Nanobody design against archaeal translation initiation factor 5A

This site on archaeal translation initiation factor 5A mixes two kinds of chemistry. Lysines, arginines and glutamates surround nonpolar valine, isoleucine and tryptophan side chains, largely on beta strands. A binder has to cover the nonpolar surface without stranding the nearby charges away from water or a partner.

Target sequence: MSKPTSVGSLKRGQSIVINGEPYKIVSLEKSKPGKHGSAKARITAIHVFNNTKKSIVSPVNAKIDVPLIEKRTAQVVYMEDDSVQLMDLESYESFFALKPKEKEMLDKLAANVEVEYWNVLGRTKIVRVKGPS

Starting nanobody (VHH): QVQLQESGGGLVQAGGSLRLSCAASGTISSIFMMGWYRQAPGKERELVASIYIGGVTDYADSVKGRFTISRDNAKNTVYLQMNSLKPEDTAVYYCAVGDLWLDSLDEDDYYWGQGTQVTVSS

In silico complex, binder last:
Amino acid sequence: MSKPTSVGSLKRGQSIVINGEPYKIVSLEKSKPGKHGSAKARITAIHVFNNTKKSIVSPVNAKIDVPLIEKRTAQVVYMEDDSVQLMDLESYESFFALKPKEKEMLDKLAANVEVEYWNVLGRTKIVRVKGPS
Amino acid sequence: QVQLQESGGGLVQAGGSLRLSCAASGTISSIFMMGWYRQAPGKERELVASIYIGGVTDYADSVKGRFTISRDNAKNTVYLQMNSLKPEDTAVYYCAVGDLWLDSLDEDDYYWGQGTQVTVSS
């Protein structure tokens, strides 16, 4: 579900795991401390699901986990108030996911519409509505 | 396909203000980043300001304290309020949009506007 990666090799746009939660990096600044310290990185990142900001400082040679993000396609089977039933188009497994909050995606969401979703750290996020299948 | 419509450029005297806007349409995905870049004649395109989903902002050092970026998520519109304008701010300003679907924030992967001219006279 995740892979340890050197902090020094991270780039903007990559995702990392902080306290068990996935964050997408928006800035990364490296600096050298005083005479006896190792180089450090200041990372600012945005939580994948709730959009909150987090900043951390870490030595560049430290390890941090990078989550596996599965990018998959599903068909909407059934609509509920706050959720939709999806069927994955490769595995044909059905499951419920929360509706996206963005109005344009909500307006396009309907039975038989295809969506693209992320599965990351066991959680699902609808990230694109592709339109009727 | 994301389509970008920029407005608000023009000619202004030094010390004046302009407000740029850029409306994104045709989006059926989560927009992660909206921003403004500028390019003066003979220079490379440079970041002016960016705003991410959740309200995180980033500014070029040369515009901090004078420019303010904001976004209206309901309209998929980003604004750049430019105060205390200087002749060195003269450039074509480009709107940029980064889709959440993308794995990176590489400028080559952004959607780009046509550009709007900003000219600051002394």
């Amino acid at each position: 579900m995740s892979k340890p990666t050197s902090v020094g090799s991270l780039k903007r746009g990559q995702s990392i795991v902080i306290n068990g939660e996935p964050y997408k990096i928006v800035s990364l600044e490296k600096s050298k401390p005083g005479k006896h310290g190792s180089a450090k990185a200041r990372i600012t990142a945005i939580h994948v699901f709730n959009n909150t900001k987090k900043s951390i400082v870490s030595p560049v040679n430290a390890k941090i986990d990078v989550p596996l993000i599965e990018k998959r396609t599903a068909q909407v089977v059934y609509m509920e108030d706050d959720s939709v039933q999806l069927m994955d188009l490769e595995s044909y497994e059905s499951f419920f996911a929360l509706k996206p909050k963005e109005k344009e995606m909500l307006d396009k969401l309907a039975a038989n519409v295809e969506v693209e979703y992320w599965n990351v750290l066991g959680r699902t996020k609808i990230v694109r509505v592709k339109g009727p299948s | 396909q994301v389509q970008l419509q920029e407005s608000g450029g023009g000619l202004v005297q030094a010390g004046g203000s302009l407000r740029l806007s850029c409306a994104a349409s045709g989006t059926i995905s989560s927009i992660f980043m909206m921003g403004w870049y500028r390019q003066a004649p003979g220079k490379e395109r440079e970041l002016v300001a960016s705003i991410y989903i959740g309200g995180v902002t980033d500014y070029a050092d040369s515009v901090k304290g004078r420019f303010t970026i904001s976004r209206d998520n309901a309209k998929n519109t980003v604004y750049l309020q430019m105060n205390s304008l200087k002749p060195e701010d003269t450039a074509v300003y480009y709107c940029a949009v980064g889709d959440l679907w993308l794995d990176s924030l590489d400028e080559d992967d952004y959607y780009w506007g046509q550009g709007t001219q900003v000219t600051v006279s002394s």

All structures and binding effects here are computational predictions, and none comes from an experiment. Numbering runs sequentially along each chain, without an antibody scheme.

The starting binder uses all three CDR loops. In CDR1, Ile28 and Ser30 form backbone hydrogen bonds with target Val129 and Val127, while Phe32 rests on target Lys24, Val26 and Ile46. In CDR2, Tyr52 reaches target Arg12, Val26 and Ile46. In CDR3, Trp101 lies against target Trp118, and Asp99 and Asp103 pair with target Arg128 and Lys71. Each round mutates the working design, the best so far, and is compared with it.

Round 1. Looked at I28L with F32Y, both in CDR1. Predicted call: reduces binding. Ile28 supplies a backbone hydrogen bond to target Val129, and Phe32 covers target Lys24, Val26 and Ile46. Leucine shifts a branch point and tyrosine brings a hydroxyl to a largely nonpolar patch. Either could be the problem, as the variant has no reliable pose to inspect. Neither is kept.

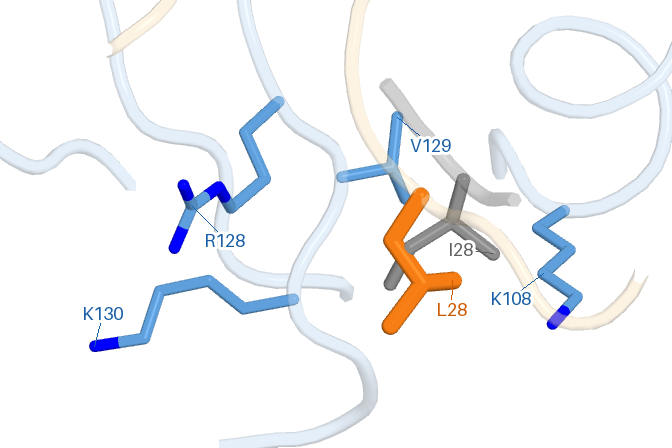
I28L near target Lys108, Arg128, Val129 and Lys130, with the old side chain gray, the new one orange and target residues blue. These views use one predicted model apiece and draw its polar contacts as dashes; a bond that most other predictions lack is treated as absent in the text.

Round 2. Taken together, Y52F and D58E in CDR2 appear to favor binding in the model. Phe52 gives up the tyrosine's hydrogen bond to target Arg12 but stays on target Val26 and Ile46. Glu58, a methylene longer than the aspartate that had no lasting contact, forms a salt bridge with Arg12. The arginine plausibly gains a better partner, although framework Asn76 loses its hydrogen bond to target Glu104. Both mutations enter the working design.

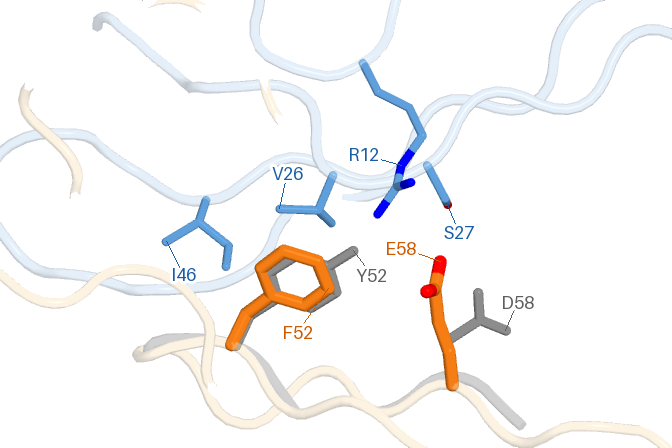
Y52F and D58E with target Arg12, Val26, Ser27 and Ile46.

Round 3. The predicted effect of L102S is that binding gets neither stronger nor weaker. In the working design this CDR3 leucine only grazes target Lys24, and serine makes no persistent contact. The nonpolar side chain seems to contribute little in this pose. Leu102 stays.

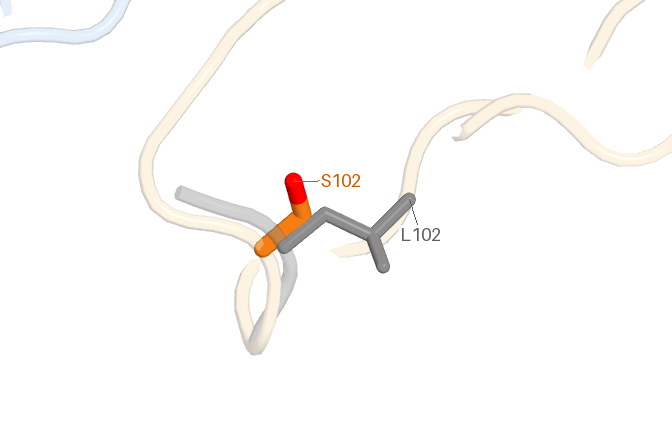
L102S, with no target residue near enough to be drawn.

Round 4. Assessed F32L, E58K and W101N, one in each CDR; the binder is predicted to fall far short of the working design. No dependable pose emerges. The mutations remove the Phe32 ring from target Val26 and Ile46, reverse the charge facing target Arg12, and take the Trp101 indole off target Trp118 and its neighbors. Repulsion between Lys58 and Arg12 is a reasonable suspect, but the effects cannot be separated. All are dropped.

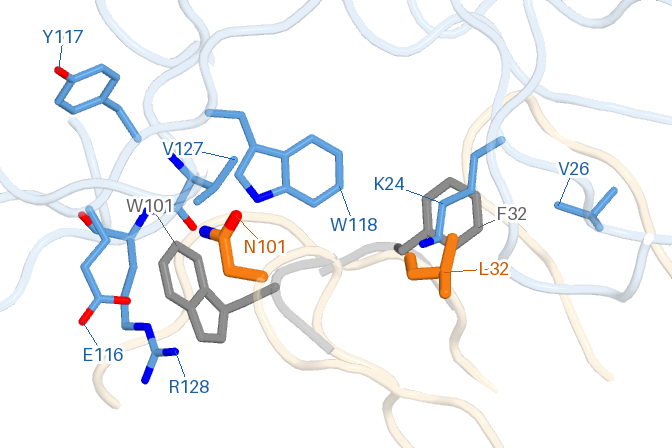
W101N and F32L laid onto the earlier design's pose, with target Lys24, Val26, Glu116, Trp118 and Arg128.

Round 5. For the G54Y variant, predicted binding deteriorates sharply. Gly54 in CDR2 brushes target Ile46 and Asn51, and with tyrosine there the model cannot place the binder with confidence. The ring may have no room, or the loop may need a backbone conformation that glycine adopts most easily. Gly54 stays.

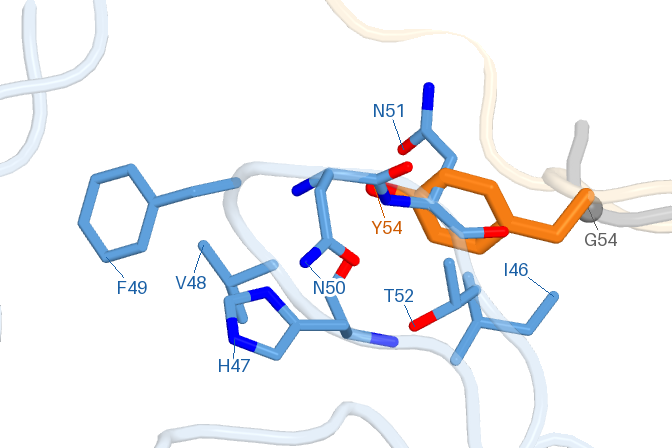
G54Y laid onto the earlier design's pose, beside target Ile46, Phe49 and Asn51.

Round 6. Looked at W101S in CDR3. Predicted call: enhances binding. Trp101 lies across target Lys71, Glu116, Trp118, Val127 and Arg128, with a backbone hydrogen bond to Lys71, whereas serine only skims Lys71 and Trp118. Further along the loop, binder Leu105 gains a backbone-to-backbone hydrogen bond with target Arg12. Removing the bulky indole may let CDR3 settle better, so extensive contact need not mean a good fit. Ser101 is carried forward.

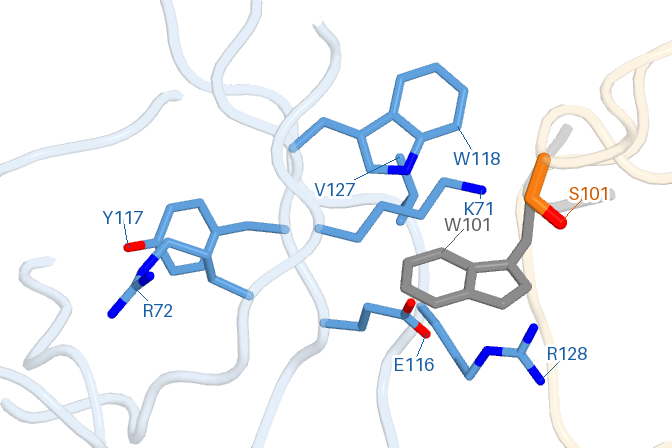
W101S with target Lys71, Glu116, Trp118, Val127 and Arg128.

Round 7. Taken together, S29R and L102Y appear to disfavor binding strongly in the model. Ser29 in CDR1 sits against target Arg128, and Leu102 in CDR3 now makes a backbone hydrogen bond to target Lys24. An arginine beside Arg128 could be repelled, and a tyrosine could crowd CDR3, but there is no trustworthy pose to support either idea. Both are discarded.

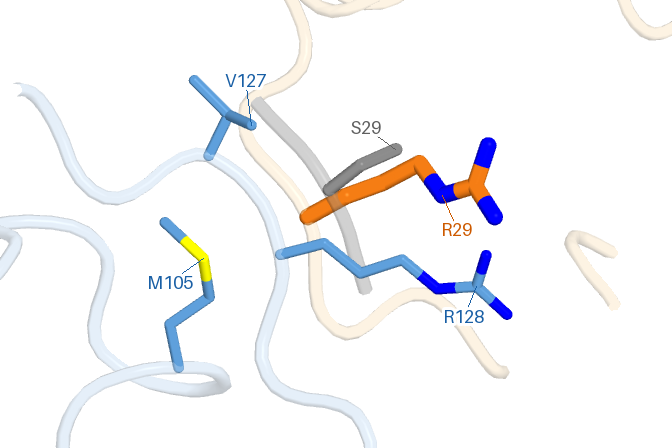
S29R near target Met105, Val127 and Arg128.

Round 8. The predicted effect of L105Y is that binding gets much weaker. Leu105 in CDR3 nestles against target Arg12 and Gly13 while its backbone bonds to that of Arg12. The tyrosine variant finds no convincing pose. A long, rigid ring may be incompatible with that close backbone approach. Leu105 stays.

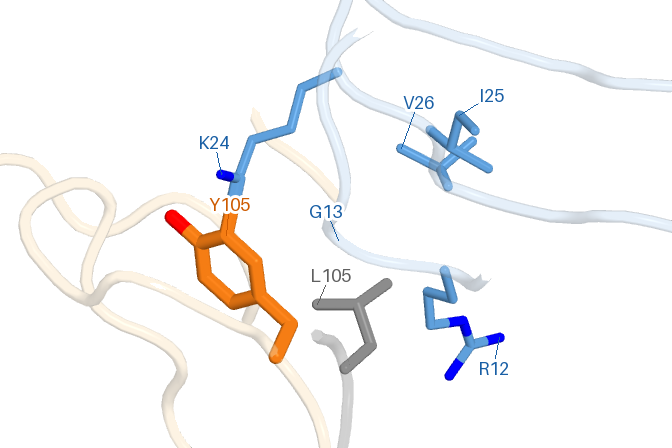
L105Y with target Arg12, Gly13, Lys24 and Val26.

Round 9. Assessed F52H in CDR2; the binder is predicted to underperform the working design by a wide margin. Histidine keeps the contact with target Val26 but loses Ile46. The backbone bonds from binder Ser30 to target Val127 and from binder Leu105 to target Arg12 also disappear. The smaller, more polar ring probably suits this patch less well than phenylalanine or tyrosine, unsettling the other loops. Phe52 stays.

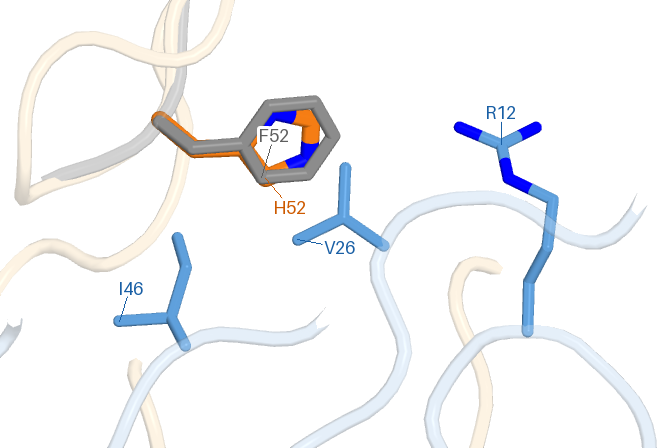
F52H with target Arg12, Val26 and Ile46.

Round 10. For the G98A variant, predicted binding improves. Neither residue at this position near the start of CDR3 has a lasting target contact, and binder Phe32 loses its contact with target Ile46. The contacts do not explain the gain, though alanine may restrict the loop's flexibility usefully. Ala98 joins the working design.

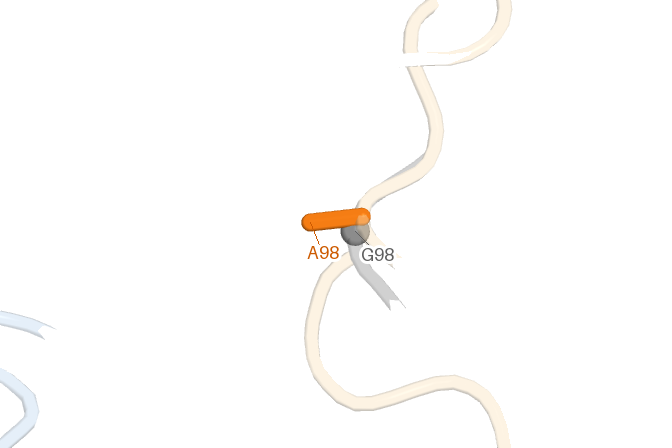
G98A, with no target residue near enough to be drawn.

Round 11. Looked at S29G with L105Y. Predicted call: greatly reduces binding. Gly29 only brushes target Arg128, where serine packed. Tyr105 lies on target Gly13 and Lys24 and hydrogen bonds to Lys24, but leucine's backbone bond to target Arg12 is gone. Binder Gly26 and Thr27 gain backbone bonds to target Lys108 and Arg128, and Phe32 meets target Arg12, while binder Ile28, Leu100 and Ser101 lose theirs to target Val129, Lys24 and Lys71. Given round 8, tyrosine is the likelier cause. Neither mutation is kept.

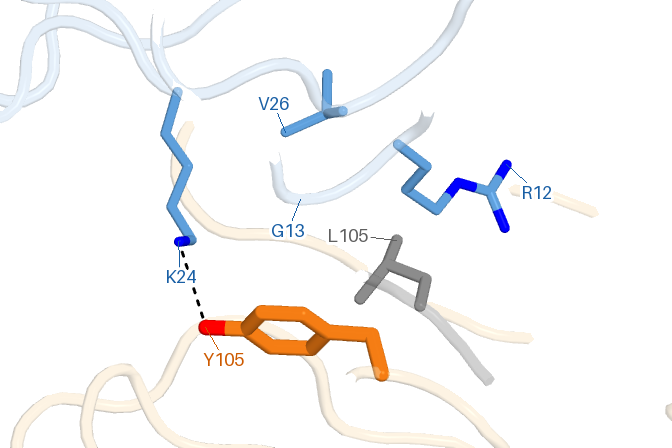
L105Y with target Arg12, Gly13, Lys24 and Val26.

Round 12. Taken together, S29G, G55D and D99E appear to favor binding in the model. Asp99 in CDR3 has by now lost its hold on target Arg128, and the longer glutamate restores the salt bridge. Gly29 again makes only light contact, and again binder Gly26 gains a backbone bond to target Lys108 as Ile28 loses its bond to target Val129. Position 55 in CDR2 has no stable contact before or after. The salt bridge is an attractive explanation, but no mutation is isolated. All three are carried forward.

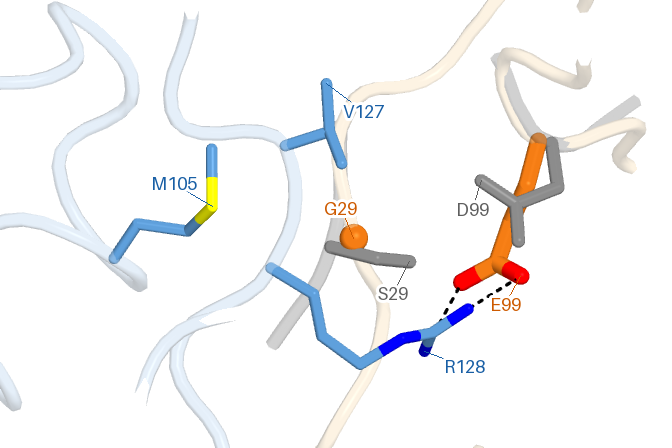
S29G and D99E with target Met105, Val127 and Arg128.

Round 13. The predicted effect of F32T with V56Y is that binding gets much weaker. Phe32 in CDR1 covers target Gly13 and Val26, whereas threonine contacts Lys24 instead. In CDR2, Tyr56 keeps valine's contact with target Val26 and extends to Ser27, Thr44 and Lys53. That wider reach may fail to repay the lost phenyl ring, or may itself be disruptive. Both are dropped.

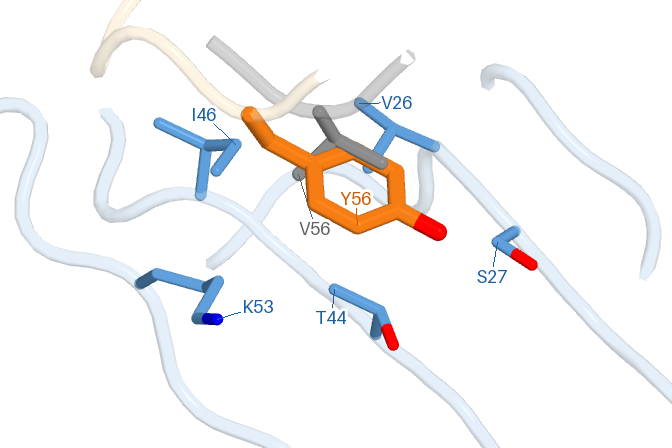
V56Y with target Val26, Ser27, Thr44, Ile46 and Lys53.

Round 14. Assessed G26P with V56L; the binder is predicted to perform like the working design. Proline, which has no backbone NH, loses the CDR1 glycine's hydrogen bond to target Lys108. Leu56 stays on target Val26 and also reaches Lys53. The changes may each be minor or may cancel. Neither is adopted.

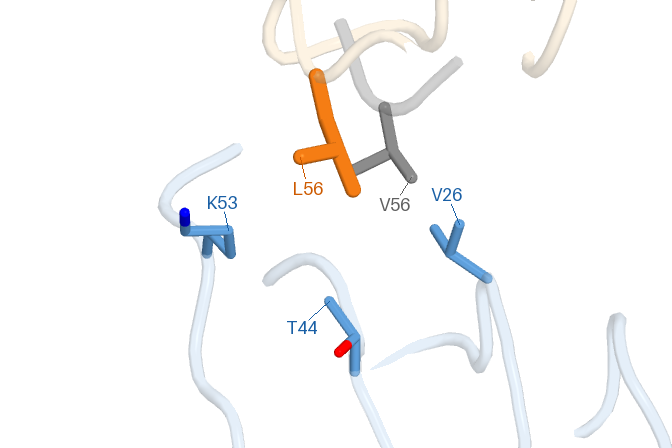
V56L with target Val26, Thr44 and Lys53.

Round 15. For the L105F variant, predicted binding deteriorates. Phenylalanine rests on target Gly13 and gives up both the packing and the backbone bond that leucine makes with target Arg12. Since this ring has no hydroxyl, aromatic shape probably accounts for part of tyrosine's trouble too. Leu105 stays.

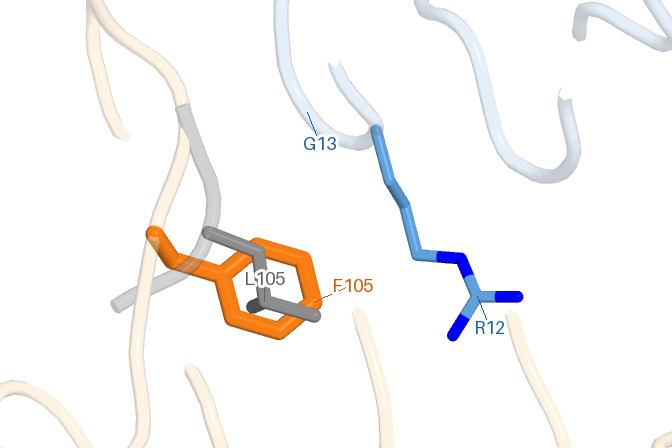
L105F with target Arg12 and Gly13.

Round 16. Looked at E99T with D103E, both in CDR3. Predicted call: leaves binding about the same. Thr99 loses the salt bridge to target Arg128, and Glu103, like the aspartate, only grazes target Gly13 and Lys24. Meanwhile binder Thr27 packs against Arg128, and the backbones of Ile28 and Gly29 bond to target Glu104. These CDR1 contacts may compensate, or the salt bridge may matter less than round 12 suggests. Neither mutation is kept.

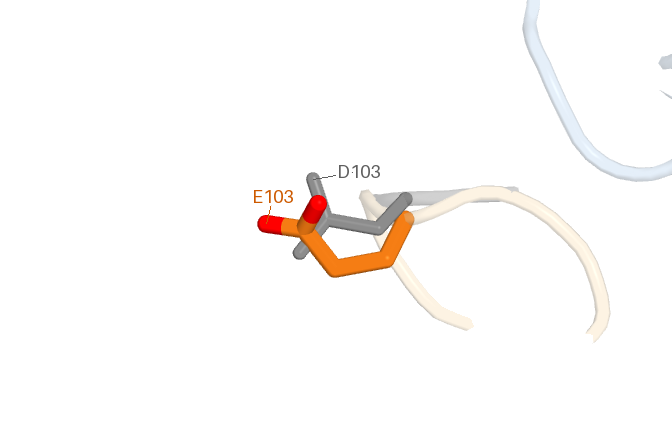
D103E, with no target residue near enough to be drawn.

The best design is the one from round 12, carrying S29G, Y52F, G55D, D58E, G98A, D99E and W101S. It is predicted to bind far better than the start, with a confidently modelled interface.

Final sequence: QVQLQESGGGLVQAGGSLRLSCAASGTIGSIFMMGWYRQAPGKERELVASIFIGDVTEYADSVKGRFTISRDNAKNTVYLQMNSLKPEDTAVYYCAVAELSLDSLDEDDYYWGQGTQVTVSS

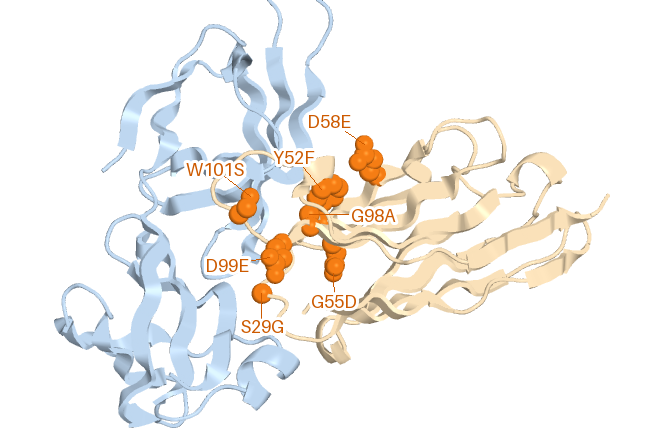
The final complex, with the target pale blue, the binder pale orange and side chains that differ from the start as orange spheres.

The predictions favor a nonpolar cluster around target Val26, built from binder Phe32, Phe52, Ile53 and Val56, with Ile53 also covering target Ile46. At its edges they favor glutamates long enough to reach the arginines: Glu58 for target Arg12 and, less decisively, Glu99 for target Arg128. Binder Ser30 hydrogen bonds to target Glu102 and pairs with the backbone of Val127.

In CDR3, the predictions favor alanine at 98, a small serine at 101 whose backbone bonds to target Lys24, and leucine at 105 held against target Arg12. Binder Leu100 and Leu102 end up covering target Trp118. The clearest things to avoid are histidine at 52, tyrosine at 54 and aromatic rings at 105. Positive charges facing the target's arginines and the loss of Phe32 also look unfavorable, though both were tested only alongside other mutations.